# Mutants of a minibinder against thymidylate kinase

Target, an Actinomycetes thymidylate kinase (possibly only part of the protein): MTTHAPAGLFISFEGVDGAGKTTQVERLRDYFAGMGRNVVVTREPGGTELGVQLRTMLLHGGDIAPRTEALLFAADRAQHVAEIIVPALERGDIVITDRYLDSSLAYQAGEGN

Starting binder, 68 residues: MTEEERIDRMIAAVVKLAEKARVIHVVTPSDDEDPERAERLRRRTRAAFVIEYPDGSIDVSPPKPRRR

Backbone model:
Amino acid sequence: MTTHAPAGLFISFEGVDGAGKTTQVERLRDYFAGMGRNVVVTREPGGTELGVQLRTMLLHGGDIAPRTEALLFAADRAQHVAEIIVPALERGDIVITDRYLDSSLAYQAGEGN
Amino acid sequence: MTEEERIDRMIAAVVKLAEKARVIHVVTPSDDEDPERAERLRRRTRAAFVIEYPDGSIDVSPPKPRRR
Repeated sequence: MTTHAPAGLFISFEGVDGAGKTTQVERLRDYFAGMGRNVVVTREPGGTELGVQLRTMLLHGGDIAPRTEALLFAADRAQHVAEIIVPALERGDIVITDRYLDSSLAYQAGEGN
Repeated sequence: MTEEERIDRMIAAVVKLAEKARVIHVVTPSDDEDPERAERLRRRTRAAFVIEYPDGSIDVSPPKPRRR
């Protein structure tokens, strides 16, 4: 038995939070949905139940050391990947995620420090 | 260029990349570190996308300049 299901596709919007990302995500979602693909729209941080708690710490927390901040972002991503992203891709879905921070900059700075 | 035209261009580019890619990062240069450094990086990289293919290879579009 061979499968003809489309392979999953992961799309992330990275960079400065502000103008246009929400609209771009919605337009891209609508395009792929119009083509008949299942589209999972999600976010980081905050794409899982654990991620919601981590998002609160990251966005409402005051005195968080840079390394702690980077680890909390990494924890959010690890849970998000395991719980949401990988399962969706294995189903052949398109995943579109909006990442709050440029992941390479804030995440790498914490890892490198 | 209007916001609508910018969005249409982004969609067209992603749709074309999706024919072969498995991972597409839509990248905007960040001003949240050093604005002067961010501007230099924007001029140097000009990357709008970072793409990973099923074989694990990675591409950047448009290509990074080879300046030293």

The site combined a helical surface with the edge of a β-sheet. Along the binder's first helix, Ile7, Met10, Ile11, Val14, Val15 and Ala18 covered target Phe13, Thr23, Gln24, Arg27, Leu28, Tyr31 and Phe32, while binder Glu4 formed a salt bridge with target Arg27. Binder Arg22, Ile24, Val26 and Thr28 paired through backbone hydrogen bonds with the target strand running from Phe10 to Glu14.

All structures and binding effects described here were predicted by computation, and none was measured.

1. R22M/I24Y/T28M had a strongly negative predicted effect relative to the starting design. All three replacements lay in the binder segment paired with the target strand, where Arg22 had also rested against target Ala7 and Ile24 against target Leu9. The mutant could not be placed reliably on the target. Altered side chains may have disturbed the pairing, but no single replacement could be blamed.

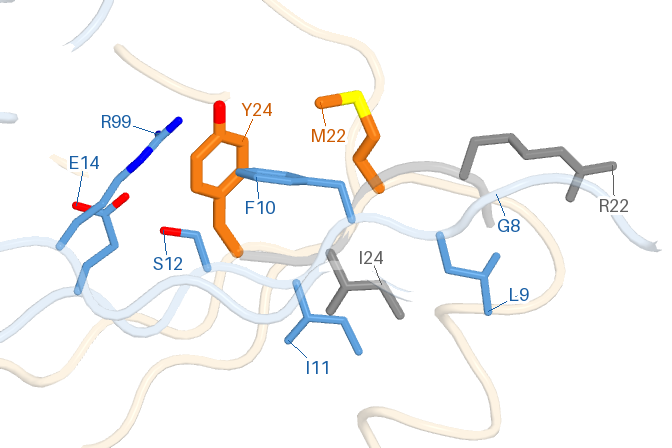
I24Y and R22M near target Leu9, Phe10, Ile11 and Ser12, with old side chains in gray, new ones in orange and target residues in blue. Here and below, any dashes link polar atoms that lie close in one sampled model; the text goes by what most predictions agree on, which may be fewer bonds.

2. For E4W/R22F, also made from the starting design, the predicted effect was strongly negative. No dependable bound structure emerged. Tryptophan lacked the charge that binder Glu4 had offered target Arg27, and phenylalanine put a hydrophobic ring into the binder loop beside target Ala7. Either could have contributed.

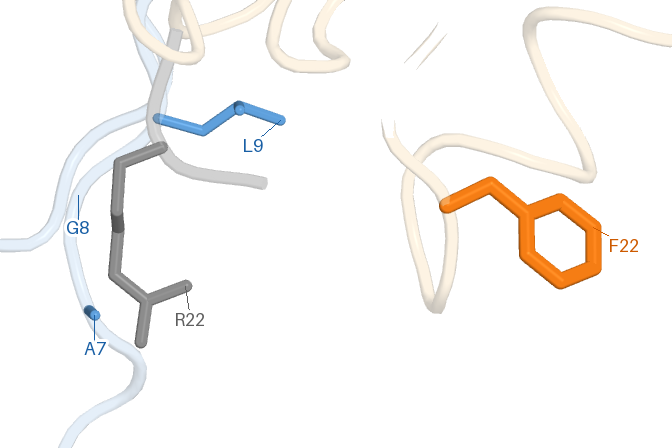
R22F, overlaid on the earlier design's pose, beside target Ala7, Gly8 and Leu9.

3. M10I/D32M was predicted to be neutral and was not kept. In the binder's first helix, Met10 had reached target Phe13 and Gln24, whereas the shorter, branched isoleucine reached only Gln24. Binder position 32 had no lasting contact in either form. The reach to Phe13 therefore seemed dispensable.

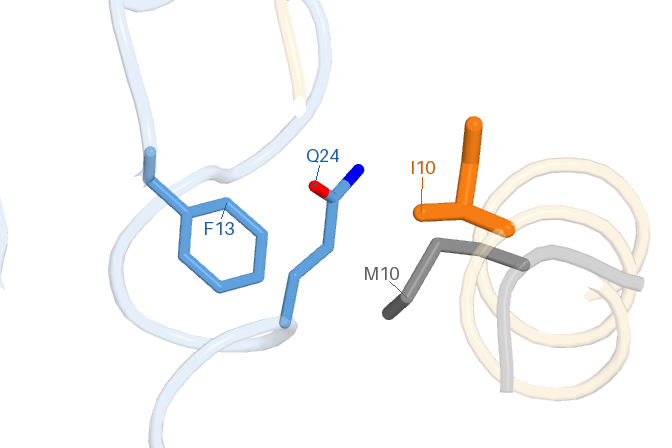
M10I with target Phe13 and Gln24.

4. I11V/E33A left the prediction essentially unchanged, so the starting design stayed. Binder Ile11 had lain against target Arg27 and Leu28, and the smaller valine retained only Leu28. Alanine removed a glancing contact between binder Glu33 and target Leu105. The binder also shifted, and its Glu52 gained a hydrogen bond to target Gln24, which may have offset the losses.

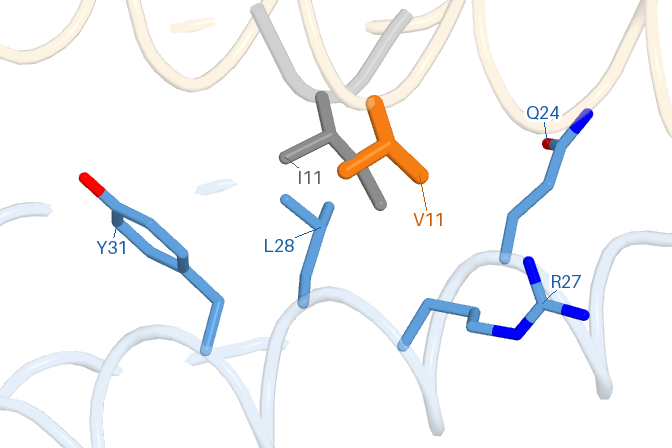
I11V among target Gln24, Arg27, Leu28 and Tyr31.

5. The predicted effect of V15I/S61T was positive, and this mutant became the best design so far. Binder residue 15 leaned on target Tyr31 before and after, and isoleucine's extra carbon plausibly fitted the aromatic surface better. Position 61, in the binder's third strand, stayed off the target, and binder Met10 lost its contact with target Phe13. Neither replacement was tested alone.

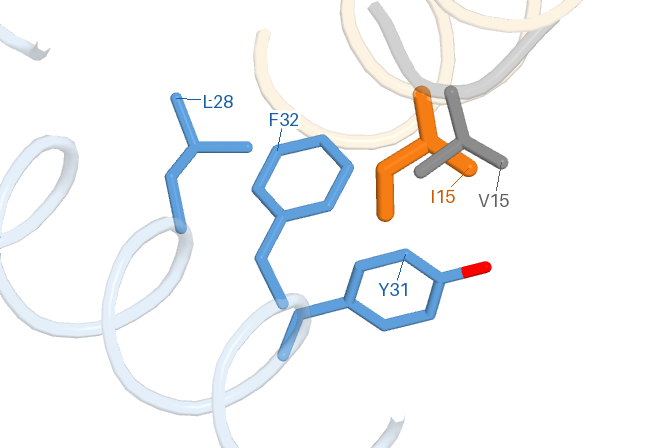
V15I facing target Leu28, Tyr31 and Phe32.

6. With I11V/D34E/T45S, the predicted effect was positive, and all three replacements were carried forward. Binder Val11 covered target Gln24, Arg27 and Leu28 just as isoleucine had, while positions 34 and 45 made no stable contact. Elsewhere, binder Ile15 gained packing against target Leu28, and binder Arg22 against target Ala7. Since I11V had been part of a neutral mutant earlier, valine may have suited the larger Ile15 one turn away, or the other replacements may have helped indirectly.

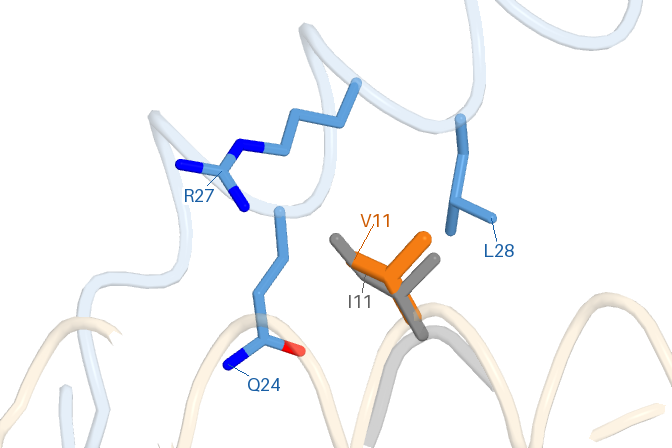
I11V against target Gln24, Arg27 and Leu28.

7. I15S/E33T gave a negative predicted effect against the best design so far, now mutant 6. Binder Ser15 still met target Tyr31 but no longer Leu28, and position 33 remained out of steady contact. Binder Val11 also lost target Gln24 and Arg27, and binder Glu52 lost its hydrogen bond to the backbone of target Ala19. A small polar side chain was probably a poor cover for this hydrophobic patch.

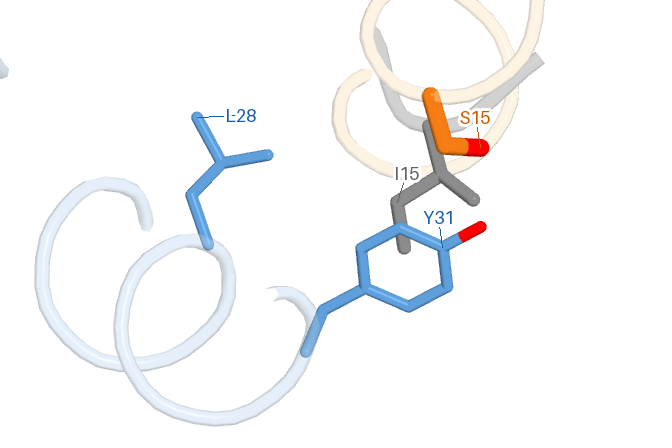
I15S next to target Leu28 and Tyr31.

8. For R6E/R37Q, the prediction was negative. From the binder's second helix, Arg37 had hydrogen-bonded to the backbone of target Ser103 and lain against Ala106, and the shorter glutamine did neither. Binder Glu6 lost the light touch that arginine had made on target Ala19. Contacts from binder Ile7 and Glu52 to target Ala19, and from binder Thr28 to target Val16, also disappeared, suggesting a wider loosening.

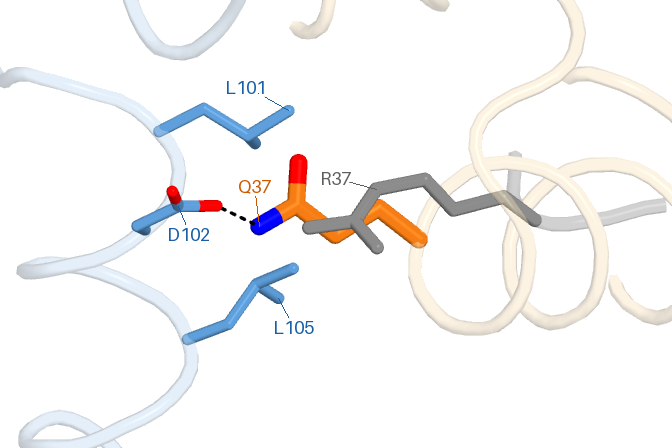
R37Q near target Leu101, Asp102 and Leu105, with the old binder overlaid on the new pose.

9. A18K/E52Y had a negative predicted effect. Binder Lys18 reached target Tyr31 and Met35 in addition to Phe32, which alanine had already met. However, binder Tyr52 gave up glutamate's packing and hydrogen bond at target Ala19 and merely grazed Gln24. Binder Ile7 and Val11 lost some packing too, although Met10 regained target Phe13. The added contacts apparently did not make up for the losses.

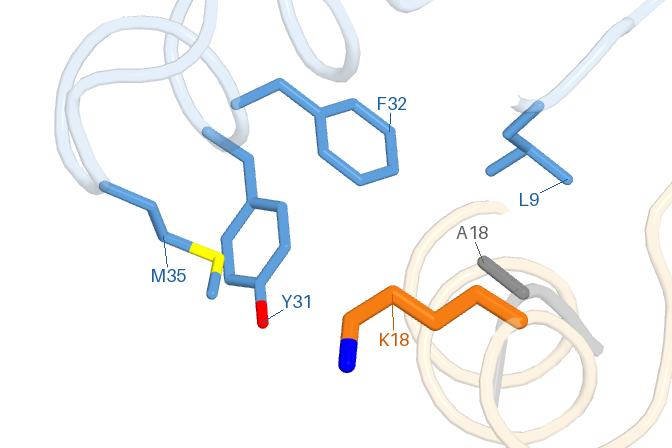
A18K among target Leu9, Tyr31, Phe32 and Met35.

10. The predicted effect of A18Q/L41Y was neutral, leaving mutant 6 in place. Binder Gln18 kept target Phe32 and added Leu9, while binder Tyr41 packed against and hydrogen-bonded to target Glu14, where leucine had made no steady contact. In exchange, binder Val14 and Ile24 lost target Ile11, and binder Ile15 lost target Leu28. The gains may have been cancelled by poorer hydrophobic packing.

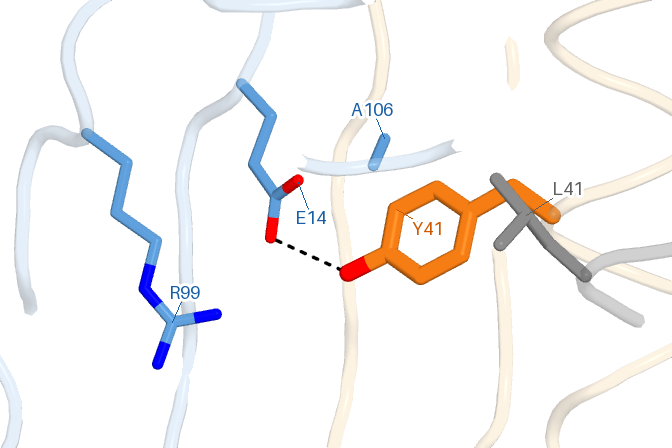
L41Y with target Glu14, Arg99 and Ala106.

11. D32E/F49W/E52Q came out negative in the prediction. Binder positions 32 and 49 had no persistent target contact before or after. Binder Gln52 hydrogen-bonded to target Gln24 instead of the Ala19 backbone, and the binder's first helix lost packing at Ile7, Val11 and Val14 while regaining some at Met10. As in mutant 9, removing Glu52 may have mattered, though the bulky tryptophan could also have strained the binder's fold.

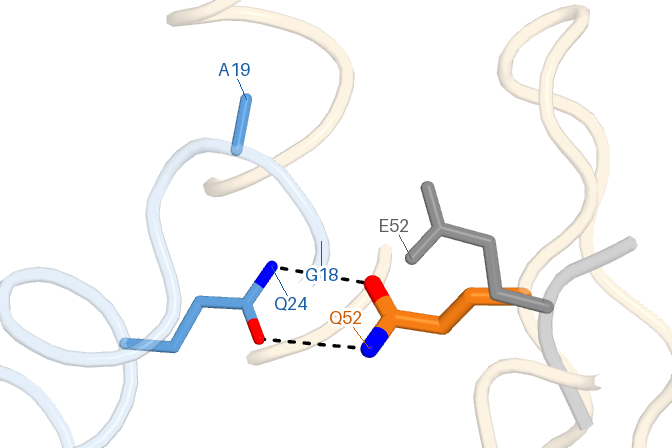
E52Q near target Gly18, Ala19 and Gln24.

12. I24M/R44L produced a large negative predicted effect. Binder Met24 preserved the backbone hydrogen bonds to target Phe10 and Ser12 but lost isoleucine's packing against Leu9 and Ile11, and binder Val14 also lost target Ile11. Binder position 44 only exchanged a faint contact with target Gly110 for one with Gln108. Position 24 was the likelier cause, as β-branched isoleucine favors strands and had fitted this hydrophobic surface.

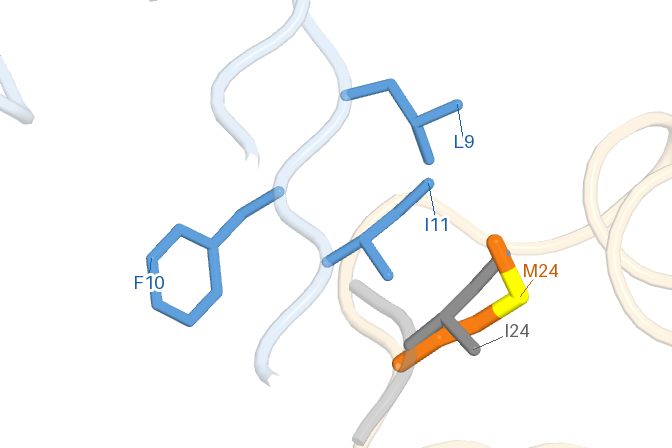
I24M alongside target Leu9, Phe10 and Ile11.

13. For P35A/R66P, the predicted effect was positive, making this the best design so far. Neither position, one in the binder's second helix and one in its tail, held a steady target contact before or after. Binder Ile7 and Glu52 even lost their packing and hydrogen bond, respectively, at target Ala19, so those interactions were evidently not essential. The contacts did not explain the gain, although replacing proline with alanine might have steadied the helix.

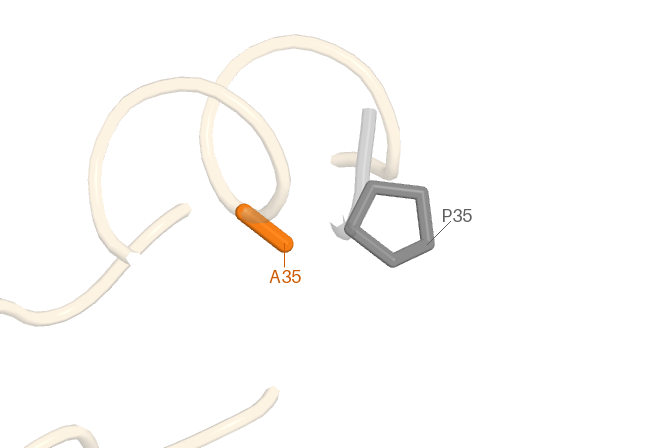
P35A, with the old binder overlaid on the new pose and no target residue close enough to be drawn.

14. R22E/V26I/L41M made no appreciable predicted difference from mutant 13 and was set aside. Binder Glu22 lost target Ala7 but kept the backbone bond to Phe10. Binder Ile26 retained valine's strand pairing and its contact with target Phe13, while position 41 remained marginal. Binder Val27 gained packing on target Glu14, whereas binder Ile15 and Thr28 lost their links to target Leu28 and the Val16 backbone. Both the charge reversal and the slightly larger branched residue appeared tolerable.

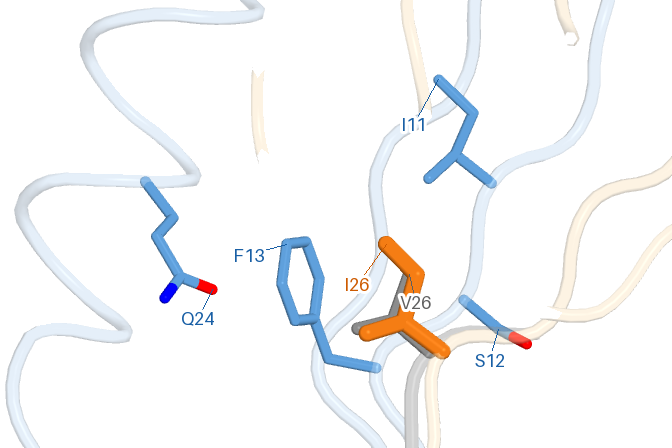
V26I beside target Ile11, Ser12, Phe13 and Gln24.

15. The prediction for R22F/V27K/R37F was strongly negative. Binder Arg22 had contacted target Ala7 and Phe10, binder Val27 had brushed target Glu14, and binder Arg37 had rested on target Leu105. The mutant had no trustworthy placement from which to read new contacts. It shared a hydrophobic residue 22 with mutants 1 and 2, a suggestive pattern, although other replacements were always present.

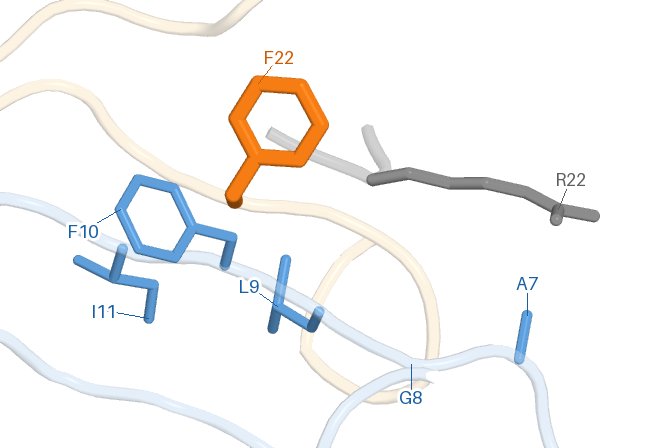
R22F, overlaid on the earlier design's pose, along target Ala7 to Ile11.

16. I24Y/V26R was strongly negative in its predicted effect, and the bound arrangement became uncertain. Binder Ile24 and Val26 had pointed from the same face of the strand onto target Leu9, Ile11 and Phe13. Tyrosine was probably too bulky for that space, and arginine would have brought a charge into nonpolar surroundings.

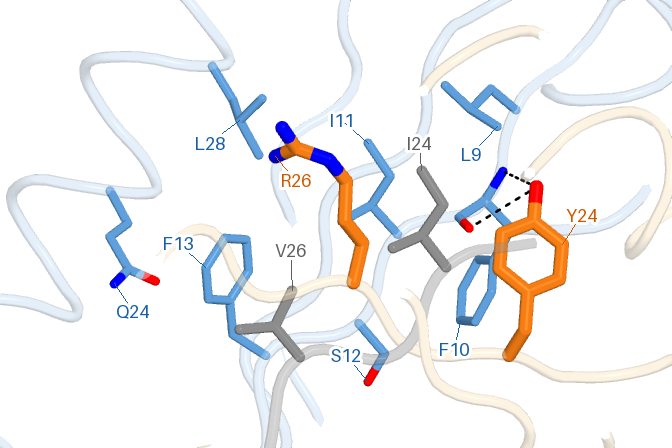
V26R and I24Y with target Leu9, Ile11, Phe13, Gln24 and Leu28.

17. With E4K/V27L, the predicted effect was neutral, and mutant 13 was retained. Binder Lys4 lost the salt bridge to target Arg27, as expected for like charges, and binder Ile7 also lost contact with that arginine. Binder Leu27 settled against target Glu14, which valine had only skimmed. Either the salt bridge contributed little or the new packing compensated.

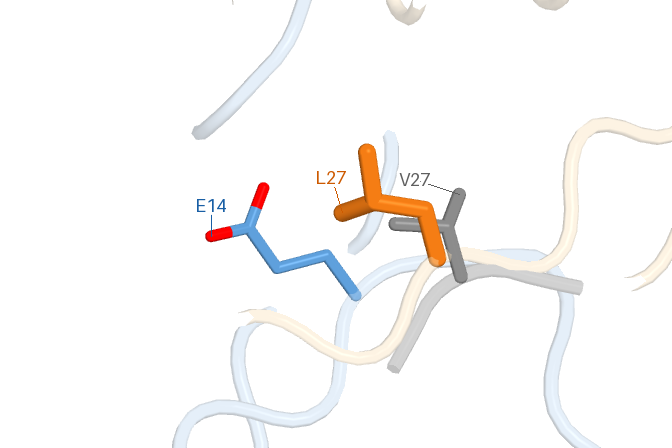
V27L next to target Glu14.

18. E3Y/R22V had a large negative predicted effect. Binder Tyr3 kept a hydrogen bond to the backbone of target Gly20 and added one to Ala19. Binder Val22 still paired with target Phe10 but no longer reached Ala7. The binder shifted, and its Thr28 lost the backbone bond to target Val16. Mutant 14 had tolerated the same losses, so the shift or the hydrophobic character of residue 22 seemed the better explanation.

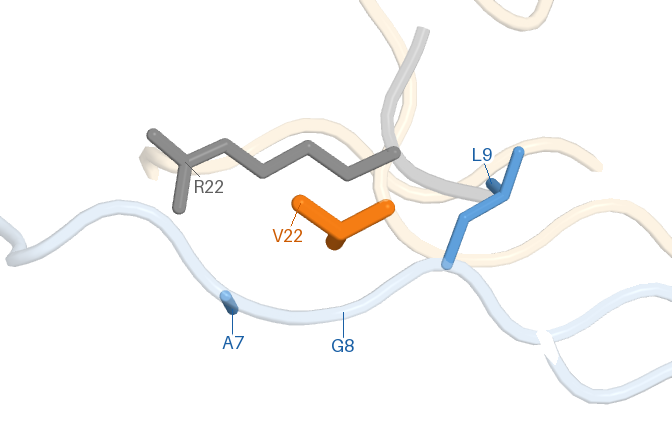
R22V beside target Ala7, Gly8 and Leu9.

19. For A21M/T28H, the predicted effect was negative. Binder loop residue 21 made only slight contact with target Leu9 in either form. Binder His28 kept the backbone bond to target Glu14, met Phe13 and hydrogen-bonded to Gln24, but lost threonine's packing and backbone bond with Val16. Compact, β-branched threonine may have suited the end of the paired strand better.

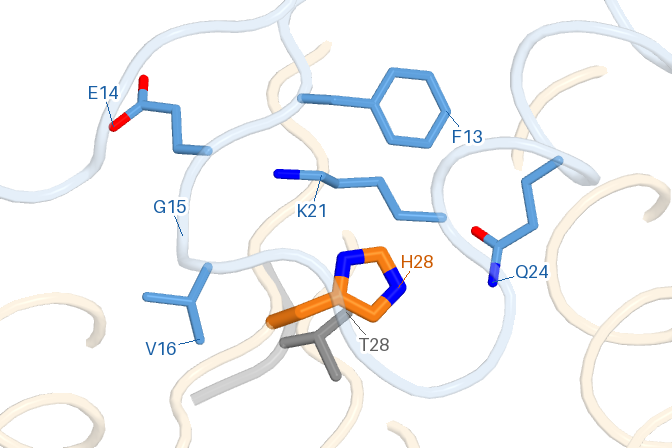
T28H among target Phe13, Glu14, Val16 and Gln24.

The best design overall was mutant 13: MTEEERIDRMVAAVIKLAEKARVIHVVTPSDDEEAERAERLRRRSRAAFVIEYPDGSIDVTPPKPPRR

It carried I11V/V15I/D34E/P35A/T45S/S61T/R66P and was predicted to be far better than the starting design, with a confidently modelled interface. Of the replaced residues, only Val11 and Ile15 made steady contact with the target.

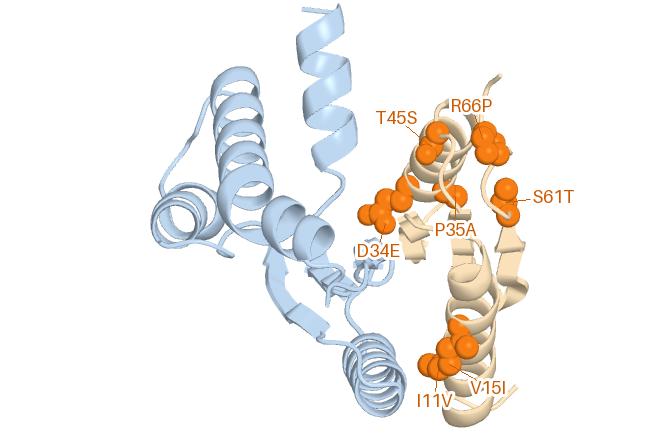
The whole final complex, with the target in pale blue, the binder in pale orange and side chains that differ from the start as orange spheres.

The predictions favored a binder that extended the target's sheet with a strand and covered the neighboring surface with a helix. Along the strand, binder positions 22, 24, 26 and 28 paired with the target backbone from Phe10 to Val16. The favored side chains were β-branched: isoleucine at 24 against target Leu9 and Ile11, valine or isoleucine at 26 against Phe13, and threonine at 28 against Val16. At binder position 22, charged arginine or glutamate was compatible with a good prediction.

On the helix, the predictions favored aliphatic residues at binder positions 7, 11, 14 and 15, with Val11 and Ile15 together covering target Leu28 and Tyr31, and binder Ala18 sufficing at target Phe32. Around this core, binder Glu3 bonded to the backbone of target Gly20, binder Glu4 and Asp8 paired with target Arg27, and binder Arg37 reached target Leu105. Binder Glu4 appeared replaceable, whereas every mutant that replaced Arg37 or Glu52 fared worse.

The predictions disfavored mutants with a hydrophobic residue at binder position 22, methionine or tyrosine at 24, arginine at 26, a larger residue at 28, or serine at 15. Because every mutant combined several replacements, these preferences remained inferences from recurring patterns and modelled contacts.